User: I have a 71-residue minibinder designed against an immunity repressor. How does it sit on the target?

Target: MTEQITLAELIRQHQDKTGDSYSVIATRAGLSKAKIGQLASTDQPHMPRIDTIEKVAAGLRLPLRVVQQAAMASAGILPADTYDTDQRVELIVADLRELTPEQLDTAGRLIQALRNERRG

Starting design: DDELFAGFSEEEAKIIMYLLWELFLTVVELYESGGSKMTEEEFRKILKVIKNLIDAANERLEKYKEKKKKQ

Advisor: Every structure and binding effect here comes from computer prediction, with no laboratory measurement. In the binder's first helix, Trp21, Phe24 and Leu25 cover a largely hydrophobic patch formed by the target's Met47, Ile50, Ile53, Leu64, Gln68 and Met72, while Glu22 and Glu29 form salt bridges with the target's Arg65. The second helix runs past the target's Pro45 to Ile50 stretch and also touches its Asp105 and Ile111.

User: If I change the binder's Lys14 to Thr and Phe24 to Leu, is it worse at binding?

Advisor: Yes, it is predicted to be worse, so the starting design remains the working design. In the first helix, Lys14 lies against the target's Tyr83, and Phe24 against its Ile50 and Leu64. The variant has no reliable placement. Leucine may cover that greasy surface less well than a ring, but either replacement could be responsible.

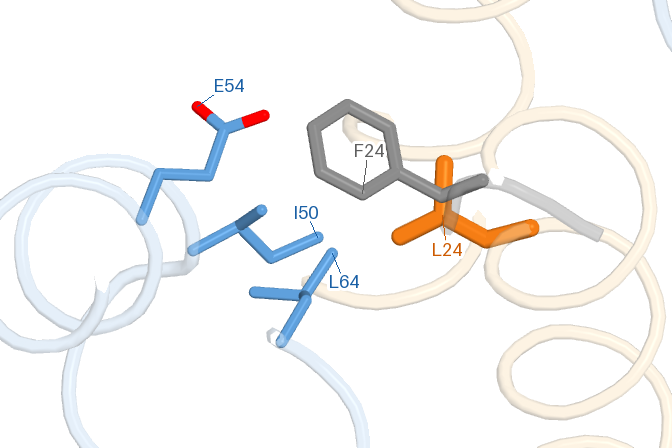
Phe24 to Leu near the target's Ile50, Glu54 and Leu64, with the old side chain gray, the new one orange and target residues blue. In every panel, a dashed line is a polar contact in that particular model; the text goes by what most predictions agree on, which may be fewer bonds.

User: After Leu25 to Phe, Ile46 to Lys and Glu62 to Asn, does binding go down?

Advisor: No, predicted binding goes up, and this becomes the working design. Phe25 keeps leucine's partners, the target's Leu64, Arg65 and Gln68. In the second helix, Asn62 stays against the target's His46. Lys46 leaves the target's Asp105, lies along Thr100, Pro101 and Leu104, and hydrogen-bonds to the Leu99 backbone, plausibly suiting its long chain and polar tip. The binder also shifts, losing Glu29's salt bridge, so credit is hard to assign.

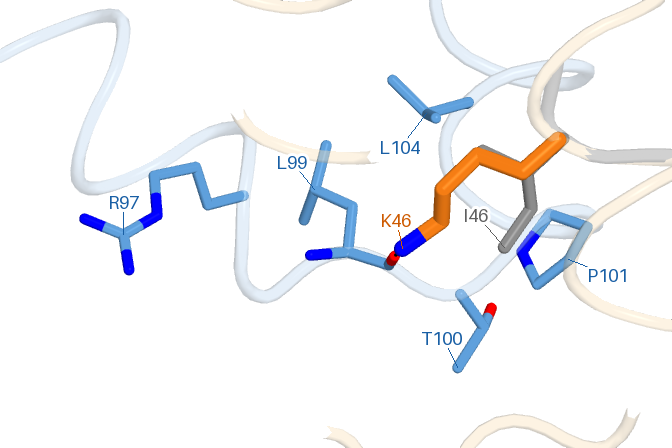
Ile46 to Lys near the target's Leu99, Pro101 and Leu104, with the old binder laid onto the new pose.

User: Would I regret ordering Lys14 to Leu, Ile50 to His and Lys69 to Glu?

Advisor: Probably, since predicted binding gets worse. Leu14 keeps the target's Ile77 and adds Tyr83, and Glu69 only grazes its Pro45. The binder's Ile50 rests on the target's Leu104, whereas the more polar histidine finds no lasting partner. That loss may matter, though the binder also moves and Lys46 loses its hydrogen bond.

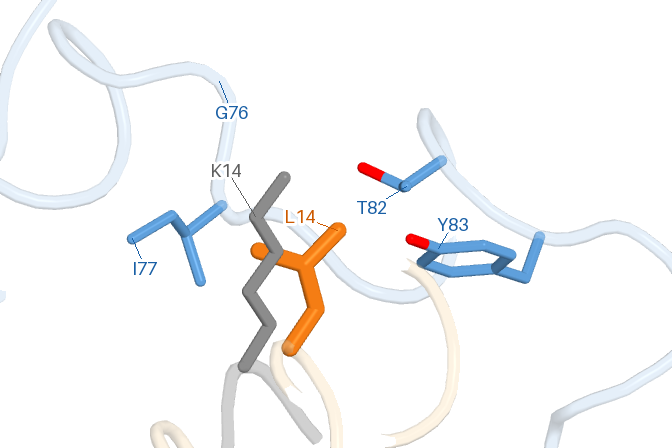
Lys14 to Leu near the target's Ile77 and Tyr83.

User: What do Leu4 to Met and Phe8 to Tyr do to the strength of the complex?

Advisor: Nothing notable in the prediction, so neither is kept. Both sit in the binder's opening loop, where Leu4 brushes the target's Gly108 and Gln112 and Phe8 leans on its Arg115. Neither new residue holds a contact, suggesting these loop contacts contribute little.

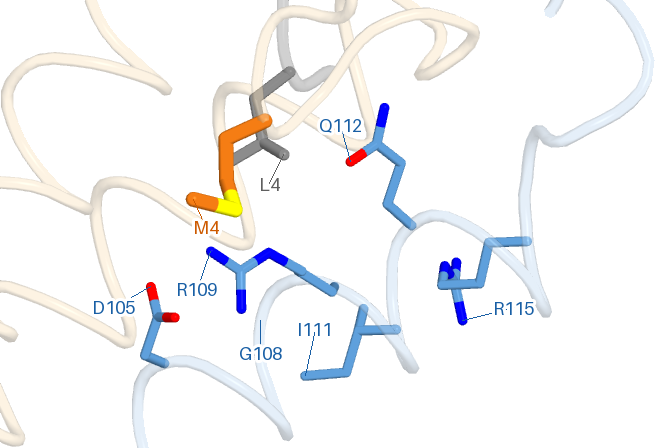
Leu4 to Met near the target's Gly108, Gln112 and Arg115.

User: Is a variant with Leu23 to Phe and Phe24 to Ala a stronger binder?

Advisor: No, it is predicted to be far weaker. Leu23 normally meets the target's Leu96 and Arg97, and Phe24 its Leu64, but the variant finds no convincing pose. Alanine may leave a hydrophobic gap, and the added ring may crowd its neighbors.

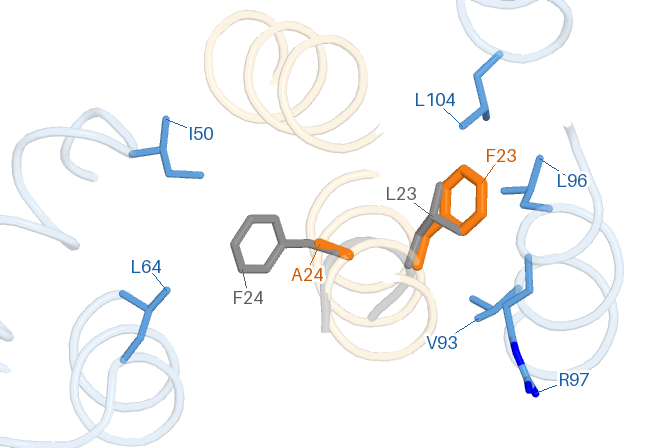
Leu23 to Phe and Phe24 to Ala near the target's Leu64, Leu96 and Arg97, with the variant laid onto the earlier design's pose.

User: Tag Asp55 to Trp with Asn58 to Leu as better, worse or a tie.

Advisor: Worse, by a wide predicted margin. In the second helix, Asp55 forms a salt bridge with the target's Arg49 and a hydrogen bond to its Ile50 backbone, while Asn58 touches its Met47. No dependable pose emerges. Large hydrophobic groups probably fit poorly against this loop and its exposed backbone.

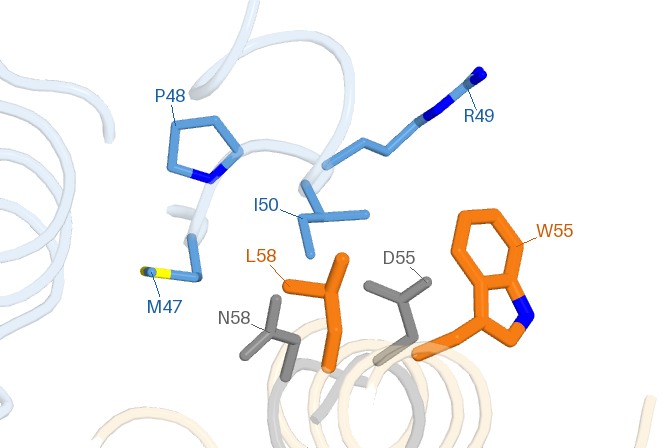
Asn58 to Leu and Asp55 to Trp near the target's Met47, Arg49 and Ile50.

User: Does Tyr18 to Ile with Asp55 to Asn make a worse binder?

Advisor: No, a better one in the model, and both are carried forward. Ile18, in the first helix, keeps tyrosine's contact with the target's Met72 and adds Ile77, both natural partners for an aliphatic side chain. Asn55 gives up the salt bridge but still touches the target's Arg49 and bonds to its Ile50 backbone, so the charge seems dispensable.

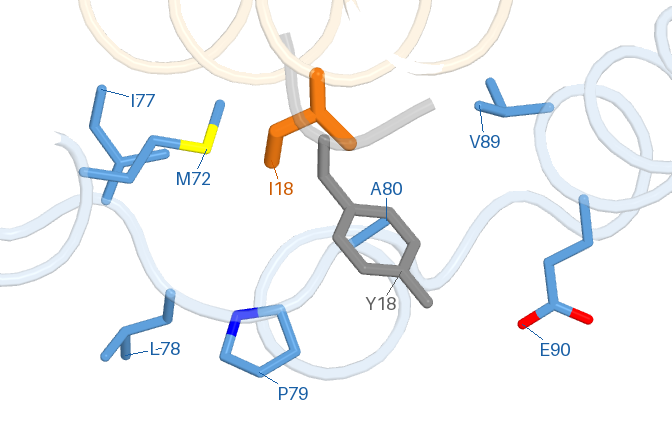
Tyr18 to Ile near the target's Met72 and Ile77.

User: With Met17 to Trp and Trp21 to Arg, does binding drop?

Advisor: Yes, predicted binding drops sharply. Met17 touches the target's Met72, and Trp21 spans its Ile50, Ile53, Gln68 and Met72. The variant cannot be placed with confidence. Putting a charge into that hydrophobic patch is a likely cause, though extra bulk at position 17 may contribute.

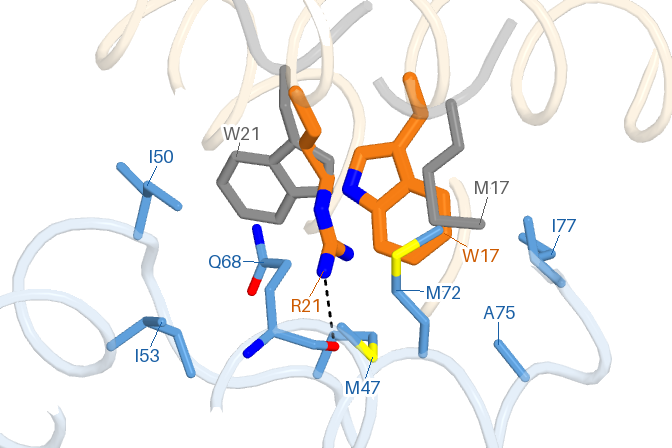
Trp21 to Arg and Met17 to Trp near the target's Ile50, Ile53, Gln68 and Met72.

User: Would ordering Glu12 to Ile with Asn55 to His be a mistake?

Advisor: Probably, as binding is expected to weaken, and the working design stays. Ile12, in the first helix, loses glutamate's salt bridge to the target's Arg118. His55 loses both the target's Arg49 and the backbone bond to its Ile50. Either polar link could account for the decline.

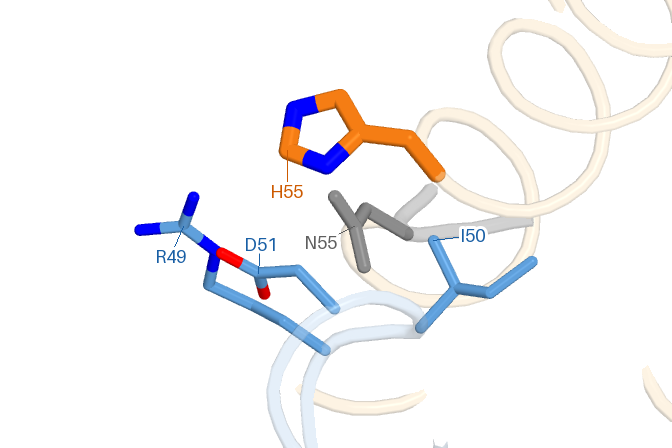
Asn55 to His near the target's Arg49, Ile50 and Asp51.

User: How do Lys14 to Ile and Phe25 to Glu affect the complex?

Advisor: Its predicted strength hardly changes, and neither is adopted. Ile14 adds the target's Tyr83 to Ile77. Glu25 trades the ring's packing for a salt bridge with the target's Arg65, while the binder shifts and Glu22 loses its own bridge to that arginine. The gains and losses may cancel.

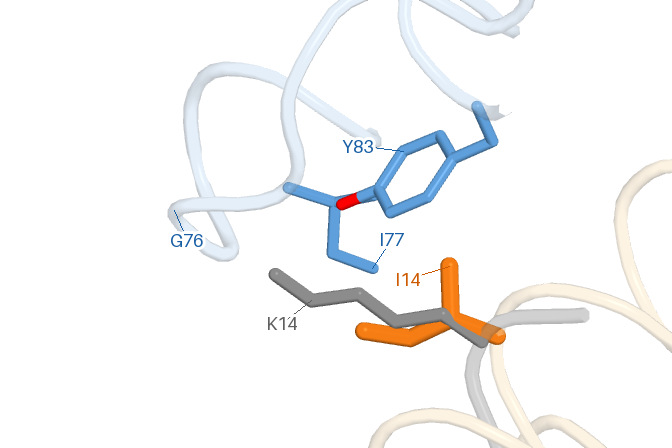
Lys14 to Ile near the target's Ile77 and Tyr83.

User: Do Leu19 to Arg and Lys46 to Phe give a stronger binder?

Advisor: No, a weaker one by prediction. Leu19, in the first helix, rests on the target's Val89, whereas arginine merely skims its Thr82. Phe46 moves from the target's Pro101 to Leu104, and the pose changes. A charge may be unwelcome beside the valine, but this step cannot separate the replacements.

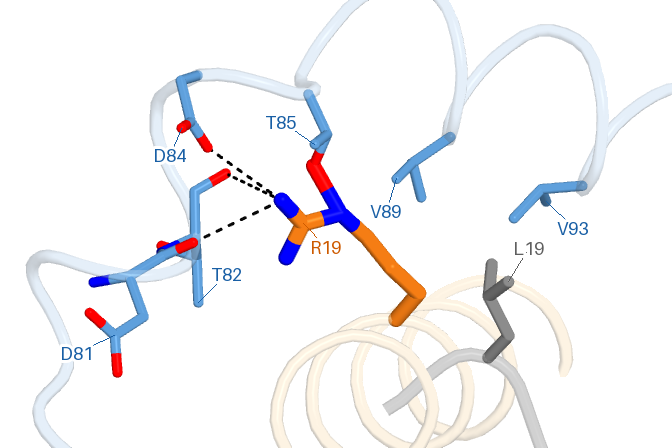
Leu19 to Arg near the target's Thr82 and Val89.

User: Better, worse or tie for Phe5 to Leu, Phe25 to Ala and Asn58 to Tyr?

Advisor: Much worse, as modelled, with no trustworthy pose. Phe5, in the loop, hardly reaches the target's Arg115. Alanine cannot replace Phe25's coverage of the target's Leu64, Arg65 and Gln68, and tyrosine may be too large where Asn58 bonds to the target's Met47 backbone.

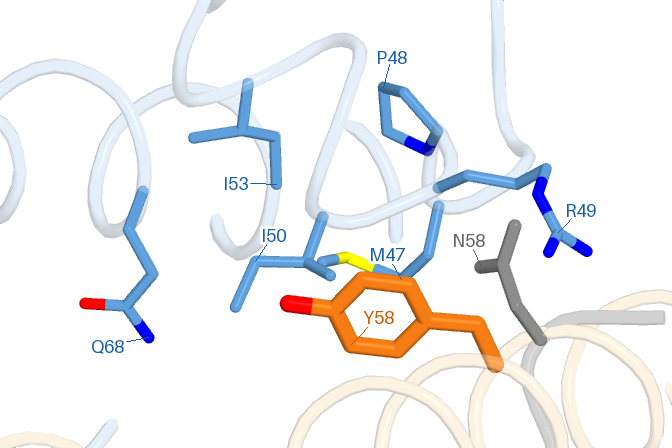
Asn58 to Tyr near the target's Met47, Pro48 and Ile50.

User: Is the variant with Ala6 to Glu and Leu19 to Gly worse at binding?

Advisor: No, it is predicted to be equivalent, and is set aside. Ala6 just grazes the target's Arg119, while Glu6 bonds through its backbone to Gln112. Gly19 loses most contact with the target's Val89. Either that packing matters little or the new bond compensates.

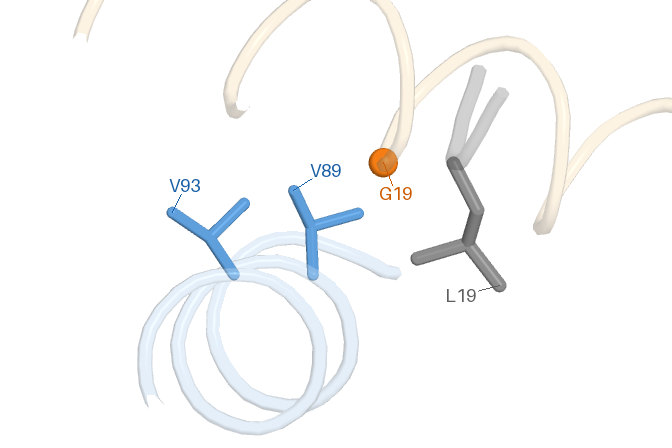
Leu19 to Gly near the target's Val89 and Val93.

User: After Phe24 to Gln and Lys51 to Arg, does binding fall?

Advisor: Yes, it falls in the prediction. Arg51, in the second helix, keeps lysine's contacts with the target's Ile50 and Glu54 and adds a salt bridge to Asp51. Polar Gln24, however, loses the target's Leu64 and scarcely reaches its Ile50. Every variant lacking Phe24 so far fares worse, which suggests the ring matters.

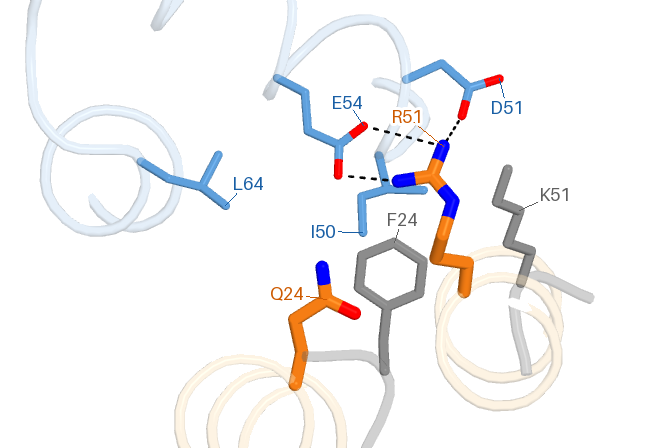
Lys51 to Arg and Phe24 to Gln near the target's Ile50, Asp51, Glu54 and Leu64.

User: Would I regret ordering Lys14 to Arg with Leu23 to Ile?

Advisor: Not really, since predicted binding is about unchanged, though the working design stays as it is. Arg14 still touches the target's Ile77, and Ile23 its Leu96. Both replacements preserve the chemistry and the partner.

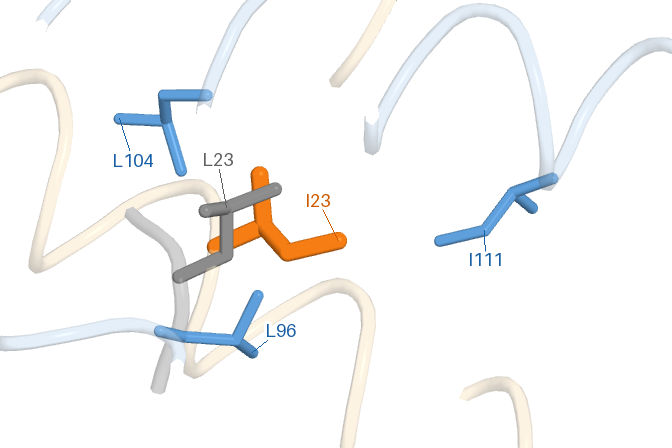
Leu23 to Ile near the target's Leu96, Leu104 and Ile111.

User: What do Leu61 to Phe and Glu66 to Asp do to the complex?

Advisor: They strengthen it in the model, and both join the working design. Late in the second helix, Leu61 barely reaches the target's Ile77, whereas the larger ring settles against it. The shorter Asp66 turns glutamate's simple contact with the target's His46 into a hydrogen bond. Either could help.

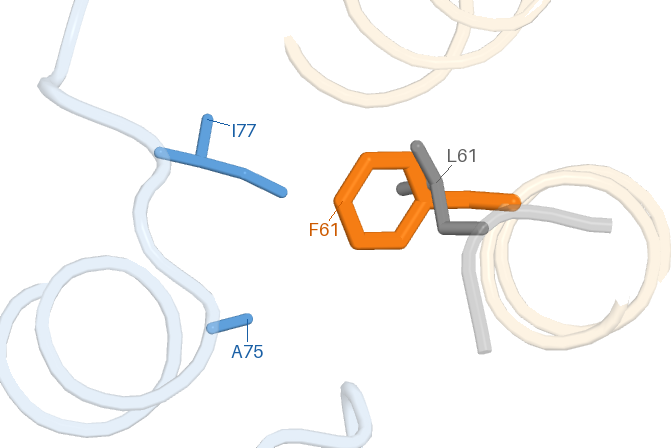
Leu61 to Phe near the target's Ala75 and Ile77.

User: Is Phe25 to Tyr with Thr26 to Val a stronger binder?

Advisor: No, it is computed to be equivalent, so neither is retained. Tyr25 keeps the ring's contacts and adds a hydrogen bond to the target's Gln68. Val26 sits against the target's Arg97 as threonine does. The new bond may only replace one with water.

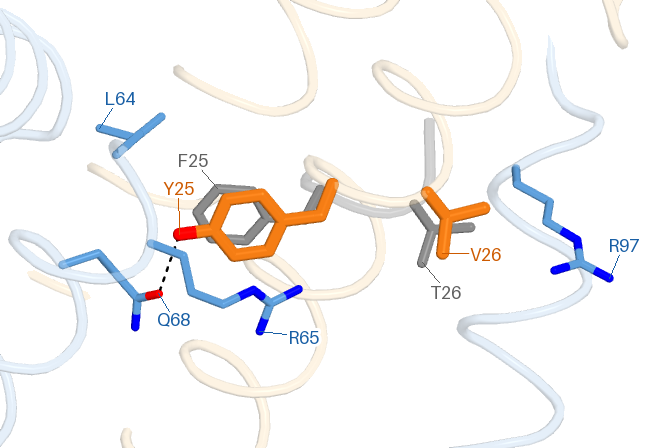
Phe25 to Tyr and Thr26 to Val near the target's Leu64, Arg65, Gln68 and Arg97.

User: How would you tag Ile15 to Val with Asn58 to Thr?

Advisor: Better, by prediction, and both are kept. Val15, in the first helix, loses isoleucine's faint contact with the target's Val89. Thr58 stays on the target's Met47 but drops a backbone bond to Pro48. The binder's Phe61 now reaches that methionine too, perhaps given room by the compact threonine, though the contacts do not clearly explain the gain.

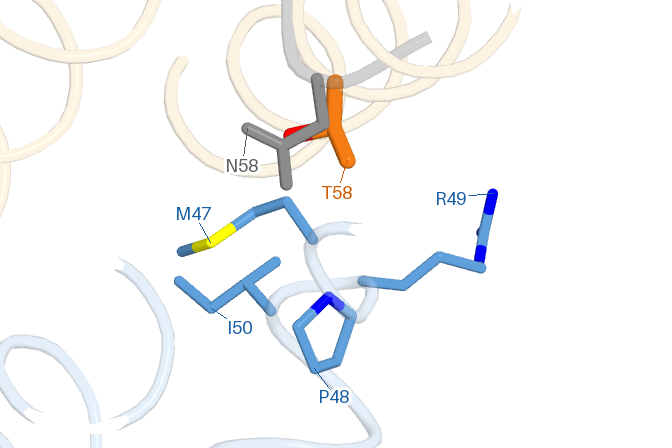
Asn58 to Thr near the target's Met47 and Pro48.

User: Which design is best overall, and what does this target want?

Advisor: The current working design, which has a confidently modelled interface and is predicted to bind far better than the start. It carries Ile15 to Val, Tyr18 to Ile, Leu25 to Phe, Ile46 to Lys, Asp55 to Asn, Asn58 to Thr, Leu61 to Phe, Glu62 to Asn and Glu66 to Asp.

Final design: DDELFAGFSEEEAKVIMILLWELFFTVVELYESGGSKMTEEEFRKKLKVIKNLINAATERFNKYKDKKKKQ

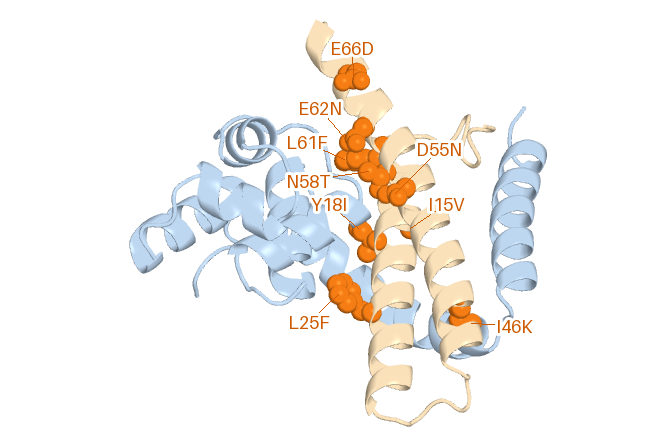
The final complex, with the target pale blue, the binder pale orange and side chains that differ from the start as orange spheres.

Since every step combines replacements, lessons about single positions are inferences. The predictions favor an aromatic core, with the binder's Trp21 and Phe24 over the target's Ile50, Ile53, Leu64 and Met72. Beside them, position 25 takes Phe or Tyr, or Glu paired with the target's Arg65. Aliphatic residues suit binder positions 18, 23 and 50, facing the target's Met72, Leu96 and Leu104 respectively, with Lys46 along its Pro101.

Along the target's His46 to Ile50 stretch, the predictions favor compact polar residues, namely the binder's Asn55, Thr58, Asn62 and Asp66, with Phe61 reaching the target's Met47 and Ile77. The opening loop appears tolerant. The predictions argue against a charge at binder position 21, losing the ring at 24, alanine at 25, and bulky side chains at 55 or 58.